The target is the copper chaperone PCu(A)C from Deefgea: MFKKLALFAALAFSANLSLAQDSVSVDQVWTRATPPQAANAGVFMTINSKTADQLLSASSDLASKTEIHEMKISDGVMKMRQMTAGLPVASNQTLTLAPGGYHIMLIGLKKGLVAGEKHALTLNFAKAGAINVSIDVKNIAHMPAAATHSH

The starting design is a 91-residue minibinder: MEKVIKKIKKKYPDVSAYIYREDGDLGVVLIRLIFGIQIELVLTKDGEEKEFIYGPSYELSEEEQKEFKEALKDLKEAMKELKELLKEESQ

The predicted pose of the binder on its target:
């Protein structure tokens, strides 16, 4: 009798945690290995959400500051801006943070990043709350195959 | 390759150059830092070029944007010359 009740409670608790975290998924979180004395690094990822949400901020112990940035090049003019309001994620949207677009910027790196390392990053969403992810440090020449949904 | 790197650094004093290795193969990365912006050009062992730009947020003045464009052009010229010199070494 008590063994069945304890199993029931554990399953219910696990299900509740799973449901709370299923609204937003974050996958393929990576950065490049850095040359010696690199000051900054970009972190990239794929974000999916079942309901509308907003990535408000990120935090990491790897750097002095962590910011959400957008890079644009238009008519040979390059602009890098901080997204101080964060990034909206529409219901059932795939939001891709990739080189040449949106990214998490690590500013003032405390040490170099070595290929094969894994490092913690916290993403703060308006509705889903804090989500902890692991940054995979890739080779210095790594460039992912583009998410090709634009075809 | 180190001899070529020294020539590039001498001609392009604002460019840093590093040799990297993965799985026994060698590549080169050229780096320029300007206005806190970090520009990296990577030359793979297969001769592919990849470009990465990192930095804090900024709004460059018209003069700074001109300087940034020139810095990027100089880094690309350094990469072209690096490739030419590496080709000569392999002959």
């Amino acid at each position: 009798m008590f063994k069945k009740l304890a199993l029931f409670a554990a399953l219910a608790f696990s299900a509740n945690l799973s449901l709370a975290q299923d609204s937003v998924s974050v996958d393929q979180v990576w950065t490049r290995a850095t040359p010696p004395q690199a000051a900054n690094a970009g972190v990239f990822m794929t974000i999916n959400s079942k309901t509308a949400d907003q990535l408000l901020s990120a935090s990491s112990d790897l750097a002095s500051k962590t910011e959400i940035h957008e890079m644009k090049i238009s008519d040979g003019v390059m602009k890098m801006r901080q997204m101080t309001a964060g990034l909206p994620v529409a219901s059932n949207q795939t939001l891709t943070l990739a080189p040449g677009g949106y990214h998490i910027m690590l500013i003032g790196l405390k040490k170099g990043l070595v290929a094969g390392e894994k490092h913690a990053l916290t993403l703060n969403f308006a509705k889903a709350g804090a989500i902890n992810v692991s940054i995979d440090v890739k080779n210095i020449a790594h460039m992912p195959a583009a998410a090709t949904h634009s075809h | 390759m180190e001899k070529v790197i020294k020539k590039i650094k001498k001609k392009y004093p604002d460019v840093s150059a590093y040799i990297y290795r993965e799985d026994g193969d060698l590549g080169v990365v050229l780096i320029r830092l300007i206005f806190g912006i970090q520009i990296e050009l990577v030359l793979t062992k297969d001769g592919e070029e990849k470009e990465f730009i990192y930095g804090p947020s900024y709004e460059l003045s018209e003069e700074e944007q001109k300087e940034f464009k020139e810095a990027l052009k100089d880094l690309k010229e350094a990469m072209k010359e690096l490739k030419e010199l590496l080709k000569e070494e392999s002959q």

The site includes target strands carrying R32, H69, M78, M80 and M105, and two target loops, P35 to A39 and N139 to M143. The binder meets them mainly with four strands and the loop after the fourth. All structures and outcomes here are computed predictions, and none comes from an assay. Each variant is made from the working design, the best so far, and compared with it.

Q: How do Y20L, E22Q and Q65F change affinity for the target?

A: They are predicted to lower it sharply. On the binder's first strand, Y20 rests against target I140 and A141 and E22 against target N139, while Q65 in the second helix meets target V77. The variant has no reliable bound position, and the three effects cannot be separated.

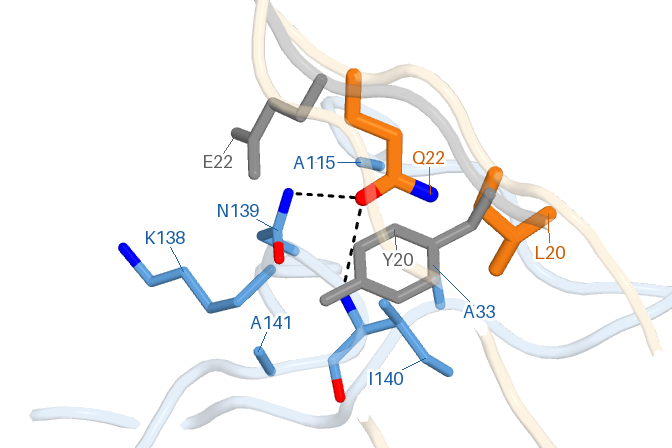
E22Q and Y20L near target N139, I140 and A141, with old side chains gray, new ones orange and target residues blue. Dashes in these pictures mark polar contacts in a single prediction; the discussion ignores those that don't recur across predictions.

Q: If Y54F and S57A were adopted, would they be worth keeping?

A: No, predicted binding declines. Y54, on the binder's fourth strand, hydrogen-bonds to target R32 and lies against A41, G42 and M105. Phenylalanine lacks the hydroxyl, loses that bond and touches target N40 and M105. Loop residue A57 keeps serine's contacts with target R81 and Q82, so the missing hydroxyl is the likelier cause, though contacts also shift elsewhere.

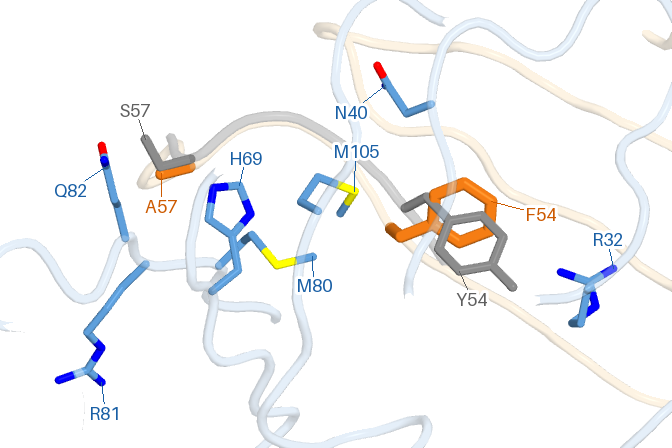
Y54F and S57A near target R32, N40, R81, Q82 and M105.

Q: Say we engineer Y20F and P56D into the binder. Gain, loss, or no real change?

A: A large predicted gain, and both substitutions enter the working design. F20 still touches target I140 and A141, nonpolar partners that plausibly suit a ring without a hydroxyl. In the binder's loop, P56 only grazes the target, whereas D56 hydrogen-bonds to the backbone of target Q82. Binder I37 also gains contact with target M80. Either substitution, or both, may be responsible.

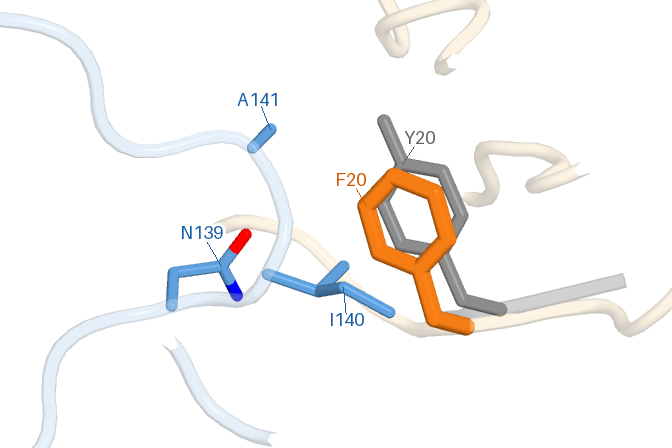
Y20F beside target N139, I140 and A141.

Q: Do I53P, S57T and E81D weaken or strengthen the binder's grip?

A: They strengthen the modelled grip, and all three are carried forward. On the fourth strand, P53 keeps isoleucine's contacts with target M78 and M80 and adds M71. T57 retains serine's hydrogen bonds to the target M80 backbone and now also nestles against that residue, perhaps through its extra methyl group. This fit among methionines may outweigh losses elsewhere, including binder Y58's backbone bond to target M80. Binder position 81 has no lasting contact before or after.

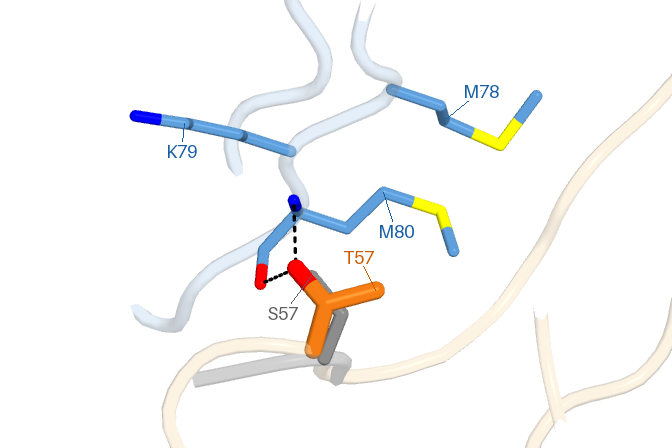
S57T beside target M78, K79 and M80.

Q: Do Y18I and Q38N undermine what the working design does well?

A: Yes, severely, by prediction. First-strand Y18 lies against target P35 and P36, and third-strand Q38 hydrogen-bonds to the backbone of target A39 and N40. No dependable complex emerges. Isoleucine offers the prolines no aromatic face, and asparagine may be too short to reach that backbone.

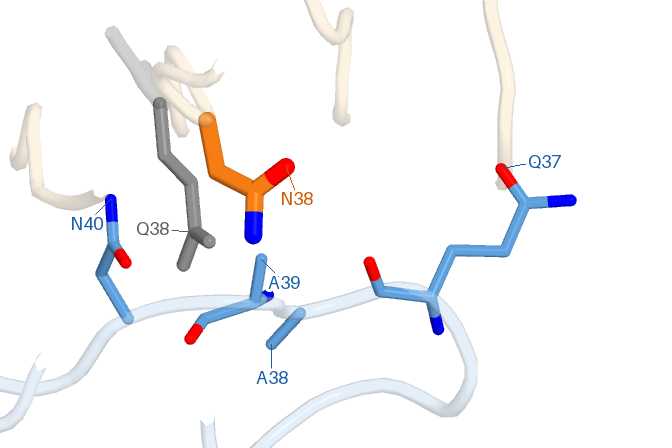
Q38N, overlaid on the earlier design's pose, near target A38, A39 and N40.

Q: How do E51R, Y54L and Y58N change affinity?

A: Predicted affinity falls steeply, and the binder's placement becomes uncertain. Binder E51 only brushes the target, but Y54 bonds to target R32 and loop residue Y58 covers target K79, M80 and R81. Removing two broad rings probably strips away much of the contact surface.

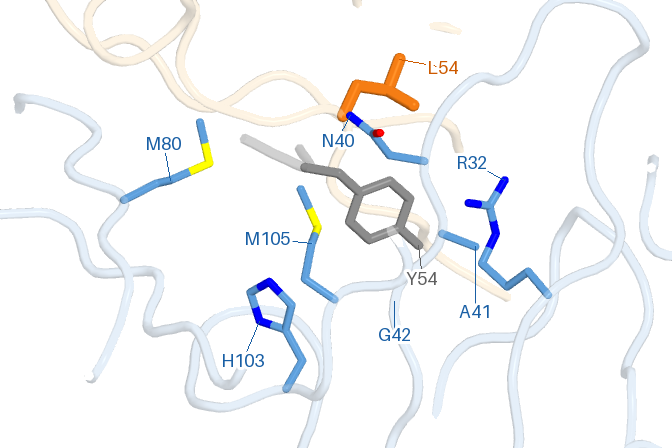
Y54L, overlaid on the earlier design's pose, near target R32, A41, G42 and M105.

Q: Say we introduce V29Y and T57G. Gain, loss, or no real change?

A: A heavy predicted loss, with no clear docking position. Second-strand V29 sits against target P35 and I140, where tyrosine may be too bulky. Glycine removes the T57 side chain from target M80 and may loosen the binder's loop.

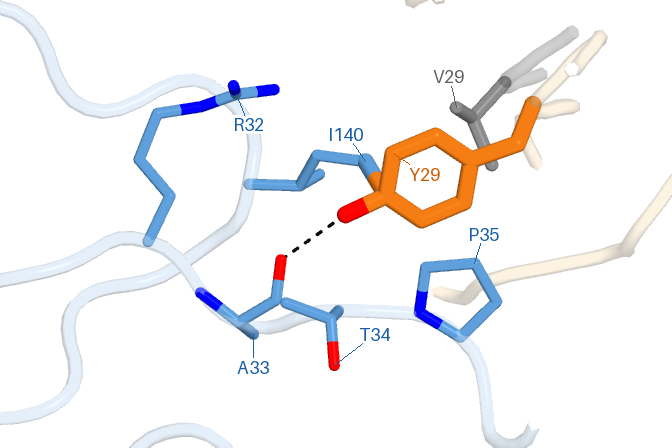
V29Y near target R32, P35 and I140.

Q: Would F20N and K50Q weaken or strengthen the grip?

A: They greatly weaken the computed grip, leaving no trustworthy structure of the complex. Small, polar asparagine seems a poor replacement for F20 against target I140 and A141. Fourth-strand K50 hydrogen-bonds to the target A141 backbone and lies along M143, which the shorter, neutral glutamine may not manage.

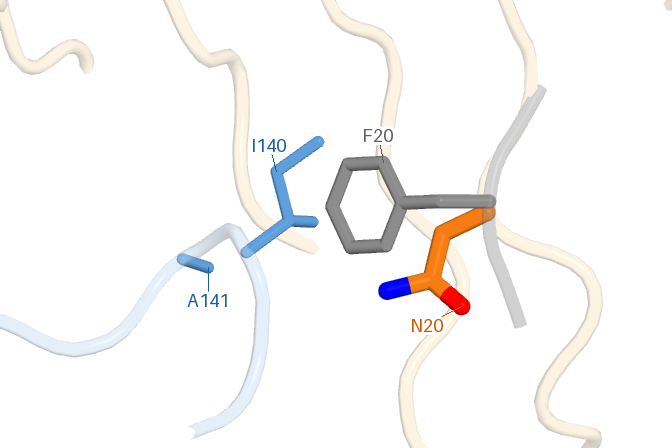
F20N, overlaid on the earlier design's pose, beside target I140 and A141.

Q: Do F20Y, G55I and Y58D undermine the working design?

A: Yes, predicted binding is far poorer and the arrangement unresolved. F20Y returns a hydroxyl to the neighbourhood of target I140 and A141. The backbone of loop residue G55 bonds to target H69, an approach that a branched side chain could obstruct. Aspartate also removes the Y58 ring from target K79 to R81.

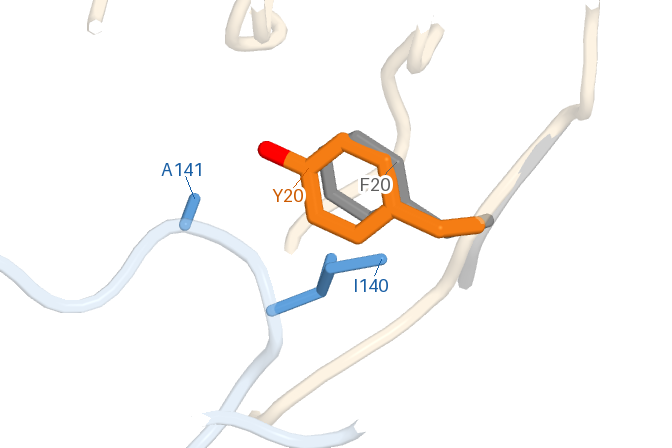
F20Y, overlaid on the earlier design's pose, beside target I140 and A141.

Q: What do Y18S and D23N do to affinity?

A: They are expected to lower it greatly, and the binder finds no convincing position. Binder D23 lies in a loop with no lasting target contact, so suspicion falls on serine, which is probably too small to cover target P35 and P36 as Y18 does.

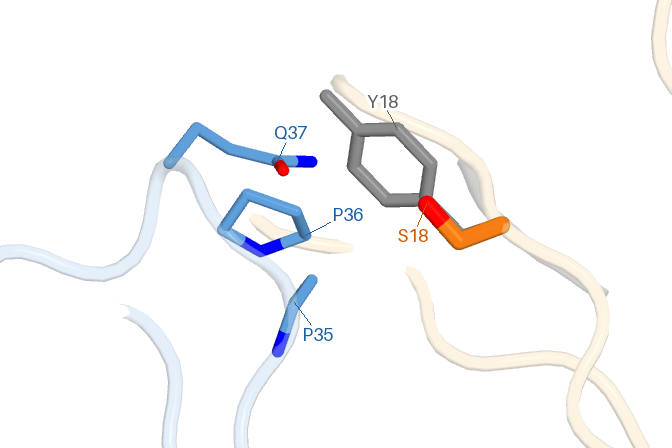
Y18S beside target P35, P36 and Q37.

Q: Would F20Y, K50R and D56E be worth keeping?

A: No, modelled binding declines sharply, with no reliable complex. Each substitution is conservative, but each alters a contact residue: F20 at target I140, K50 at the target A141 backbone and D56 at the target Q82 backbone. Charges are preserved, which suggests that length and shape matter here.

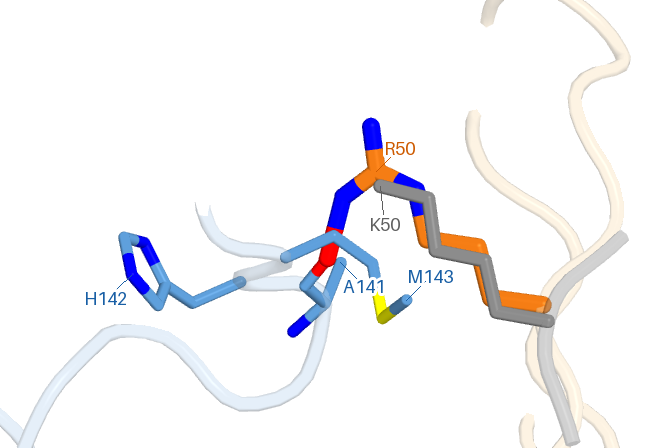
K50R beside target A141, H142 and M143.

Q: Say we build in K50E and Y54K. Gain, loss, or no real change?

A: A large predicted loss, with the binding geometry left uncertain. Glutamate cannot donate K50's hydrogen bond to the target A141 backbone. Lysine replaces the Y54 ring with a positive charge that target R32 may repel.

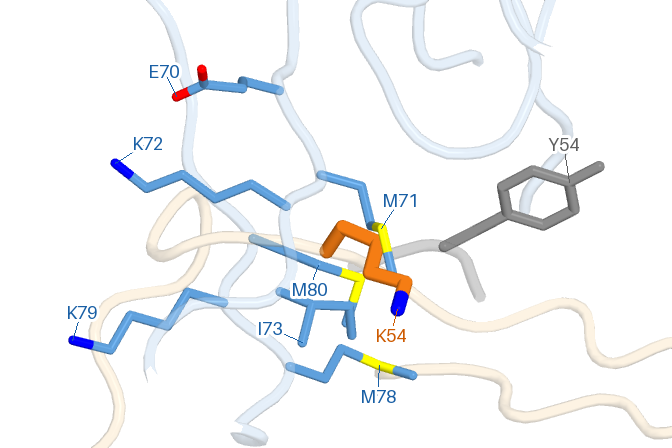
Y54K, overlaid on the earlier design's pose, with target M71, M78 and M80.

Q: Do K50L and G55H loosen or tighten the grip?

A: They loosen the predicted grip drastically, and no placement is convincing. Leucine's side chain cannot replace K50's bond to target A141, and histidine may crowd the spot where the G55 backbone meets target H69.

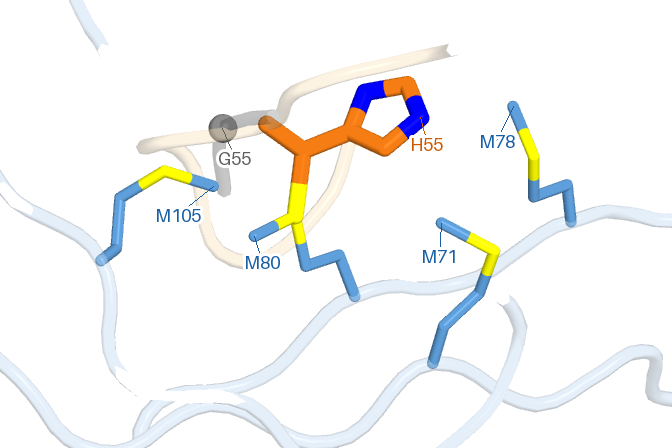
G55H near target M71, M78, M80 and M105.

Q: Do I31V and E40P undermine the working design's hold on the target?

A: Yes, computed binding is far weaker, without a dependable structure. Binder I31 and E40 both touch target P35, and E40 forms a salt bridge with target R32. Proline removes that charge and may distort the third strand, probably a greater disturbance than trimming second-strand I31.

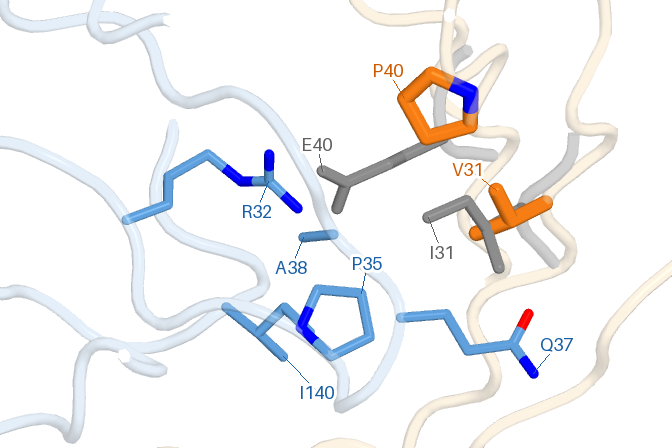
E40P and I31V, overlaid on the earlier design's pose, near target R32, P35 and Q37.

Q: How do F20R and L72M change affinity?

A: They are predicted to lower it greatly. R20 still touches target I140 but loses A141, which binder F52 now contacts. In the second helix, L72 only skims target M78, and M72 has no lasting contact. A charge on the nonpolar patch is the likelier problem.

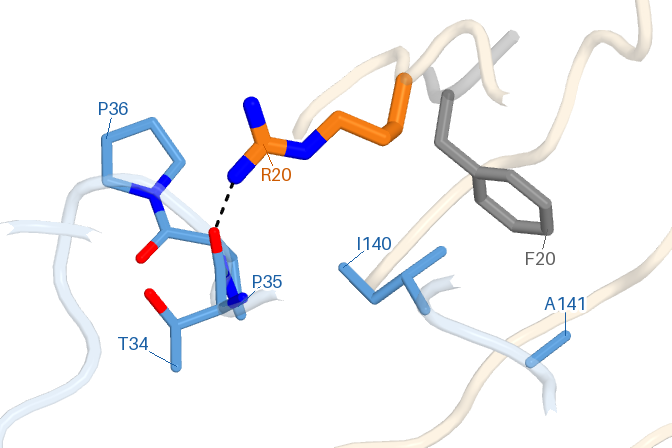
F20R near target P35, I140 and A141.

Q: If V42M and T57E were adopted, would they be worth keeping?

A: No, predicted binding drops steeply, with no clear bound arrangement. Third-strand V42 fits against target A141, where methionine may be too long. Glutamate may fail to reproduce the compact fit and hydrogen bonding of T57 at target M80.

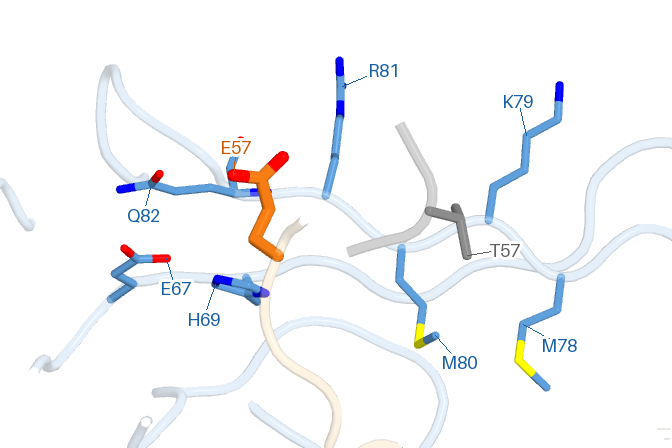
T57E, overlaid on the earlier design's pose, near target K79, M80 and R81.

Q: Say we make F35H and E51M. Gain, loss, or no real change?

A: A predicted gain, and both join the working design. Binder loop position 35 has no lasting target contact with either residue. Fourth-strand E51 grazes target M78 and M143, and M51 grazes only M78. These contacts do not explain the improvement.

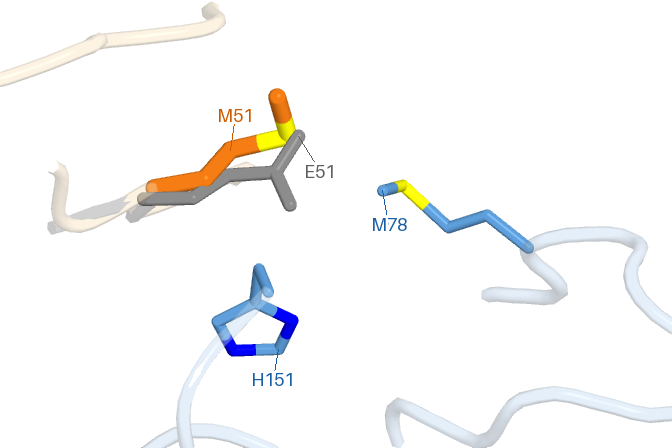
E51M with target M78 and H151.

The best design overall carries Y20F, F35H, E51M, I53P, P56D, S57T and E81D, and is predicted to bind far better than the start: MEKVIKKIKKKYPDVSAYIFREDGDLGVVLIRLIHGIQIELVLTKDGEEKMFPYGDTYELSEEEQKEFKEALKDLKEAMKDLKELLKEESQ

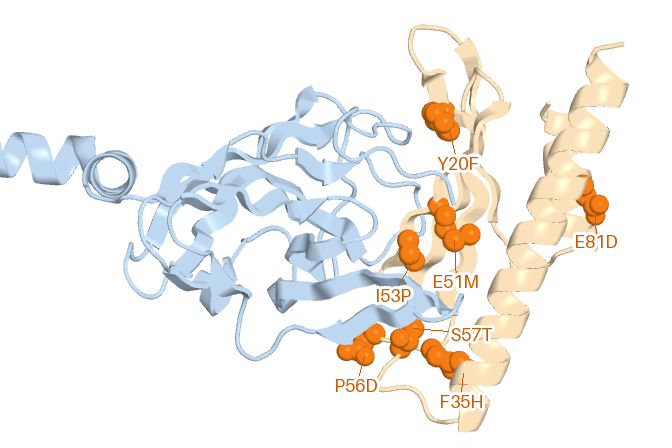
The final complex, with the target pale blue, the binder pale orange and side chains that differ from the start as orange spheres.

Since every variant combines substitutions, preferences at single positions are inferences. Against the target's loops, the predictions favor aromatic rings: binder Y18 on target P35 and P36, and F20 on target I140 and A141, with compact V29 and V42 nearby. They also favor hydrogen-bond donors of suitable reach, with Q38 at the backbone of target A39 and N40 and K50 at that of target A141.

Against the target's strands, they favor acidic E40 and the hydroxyl-bearing ring of Y54 at target R32, and tiny G55 at target H69. Binder P53, T57 and Y58 supply close packing around target M80, while T57 and D56 hydrogen-bond to the target's backbone.

The predictions disfavor losing the interface rings, placing a strongly polar or charged residue at binder position 20, replacing K50, adding bulk at 29, 42 or 55, putting proline at 40, or trading T57 for glycine or glutamate.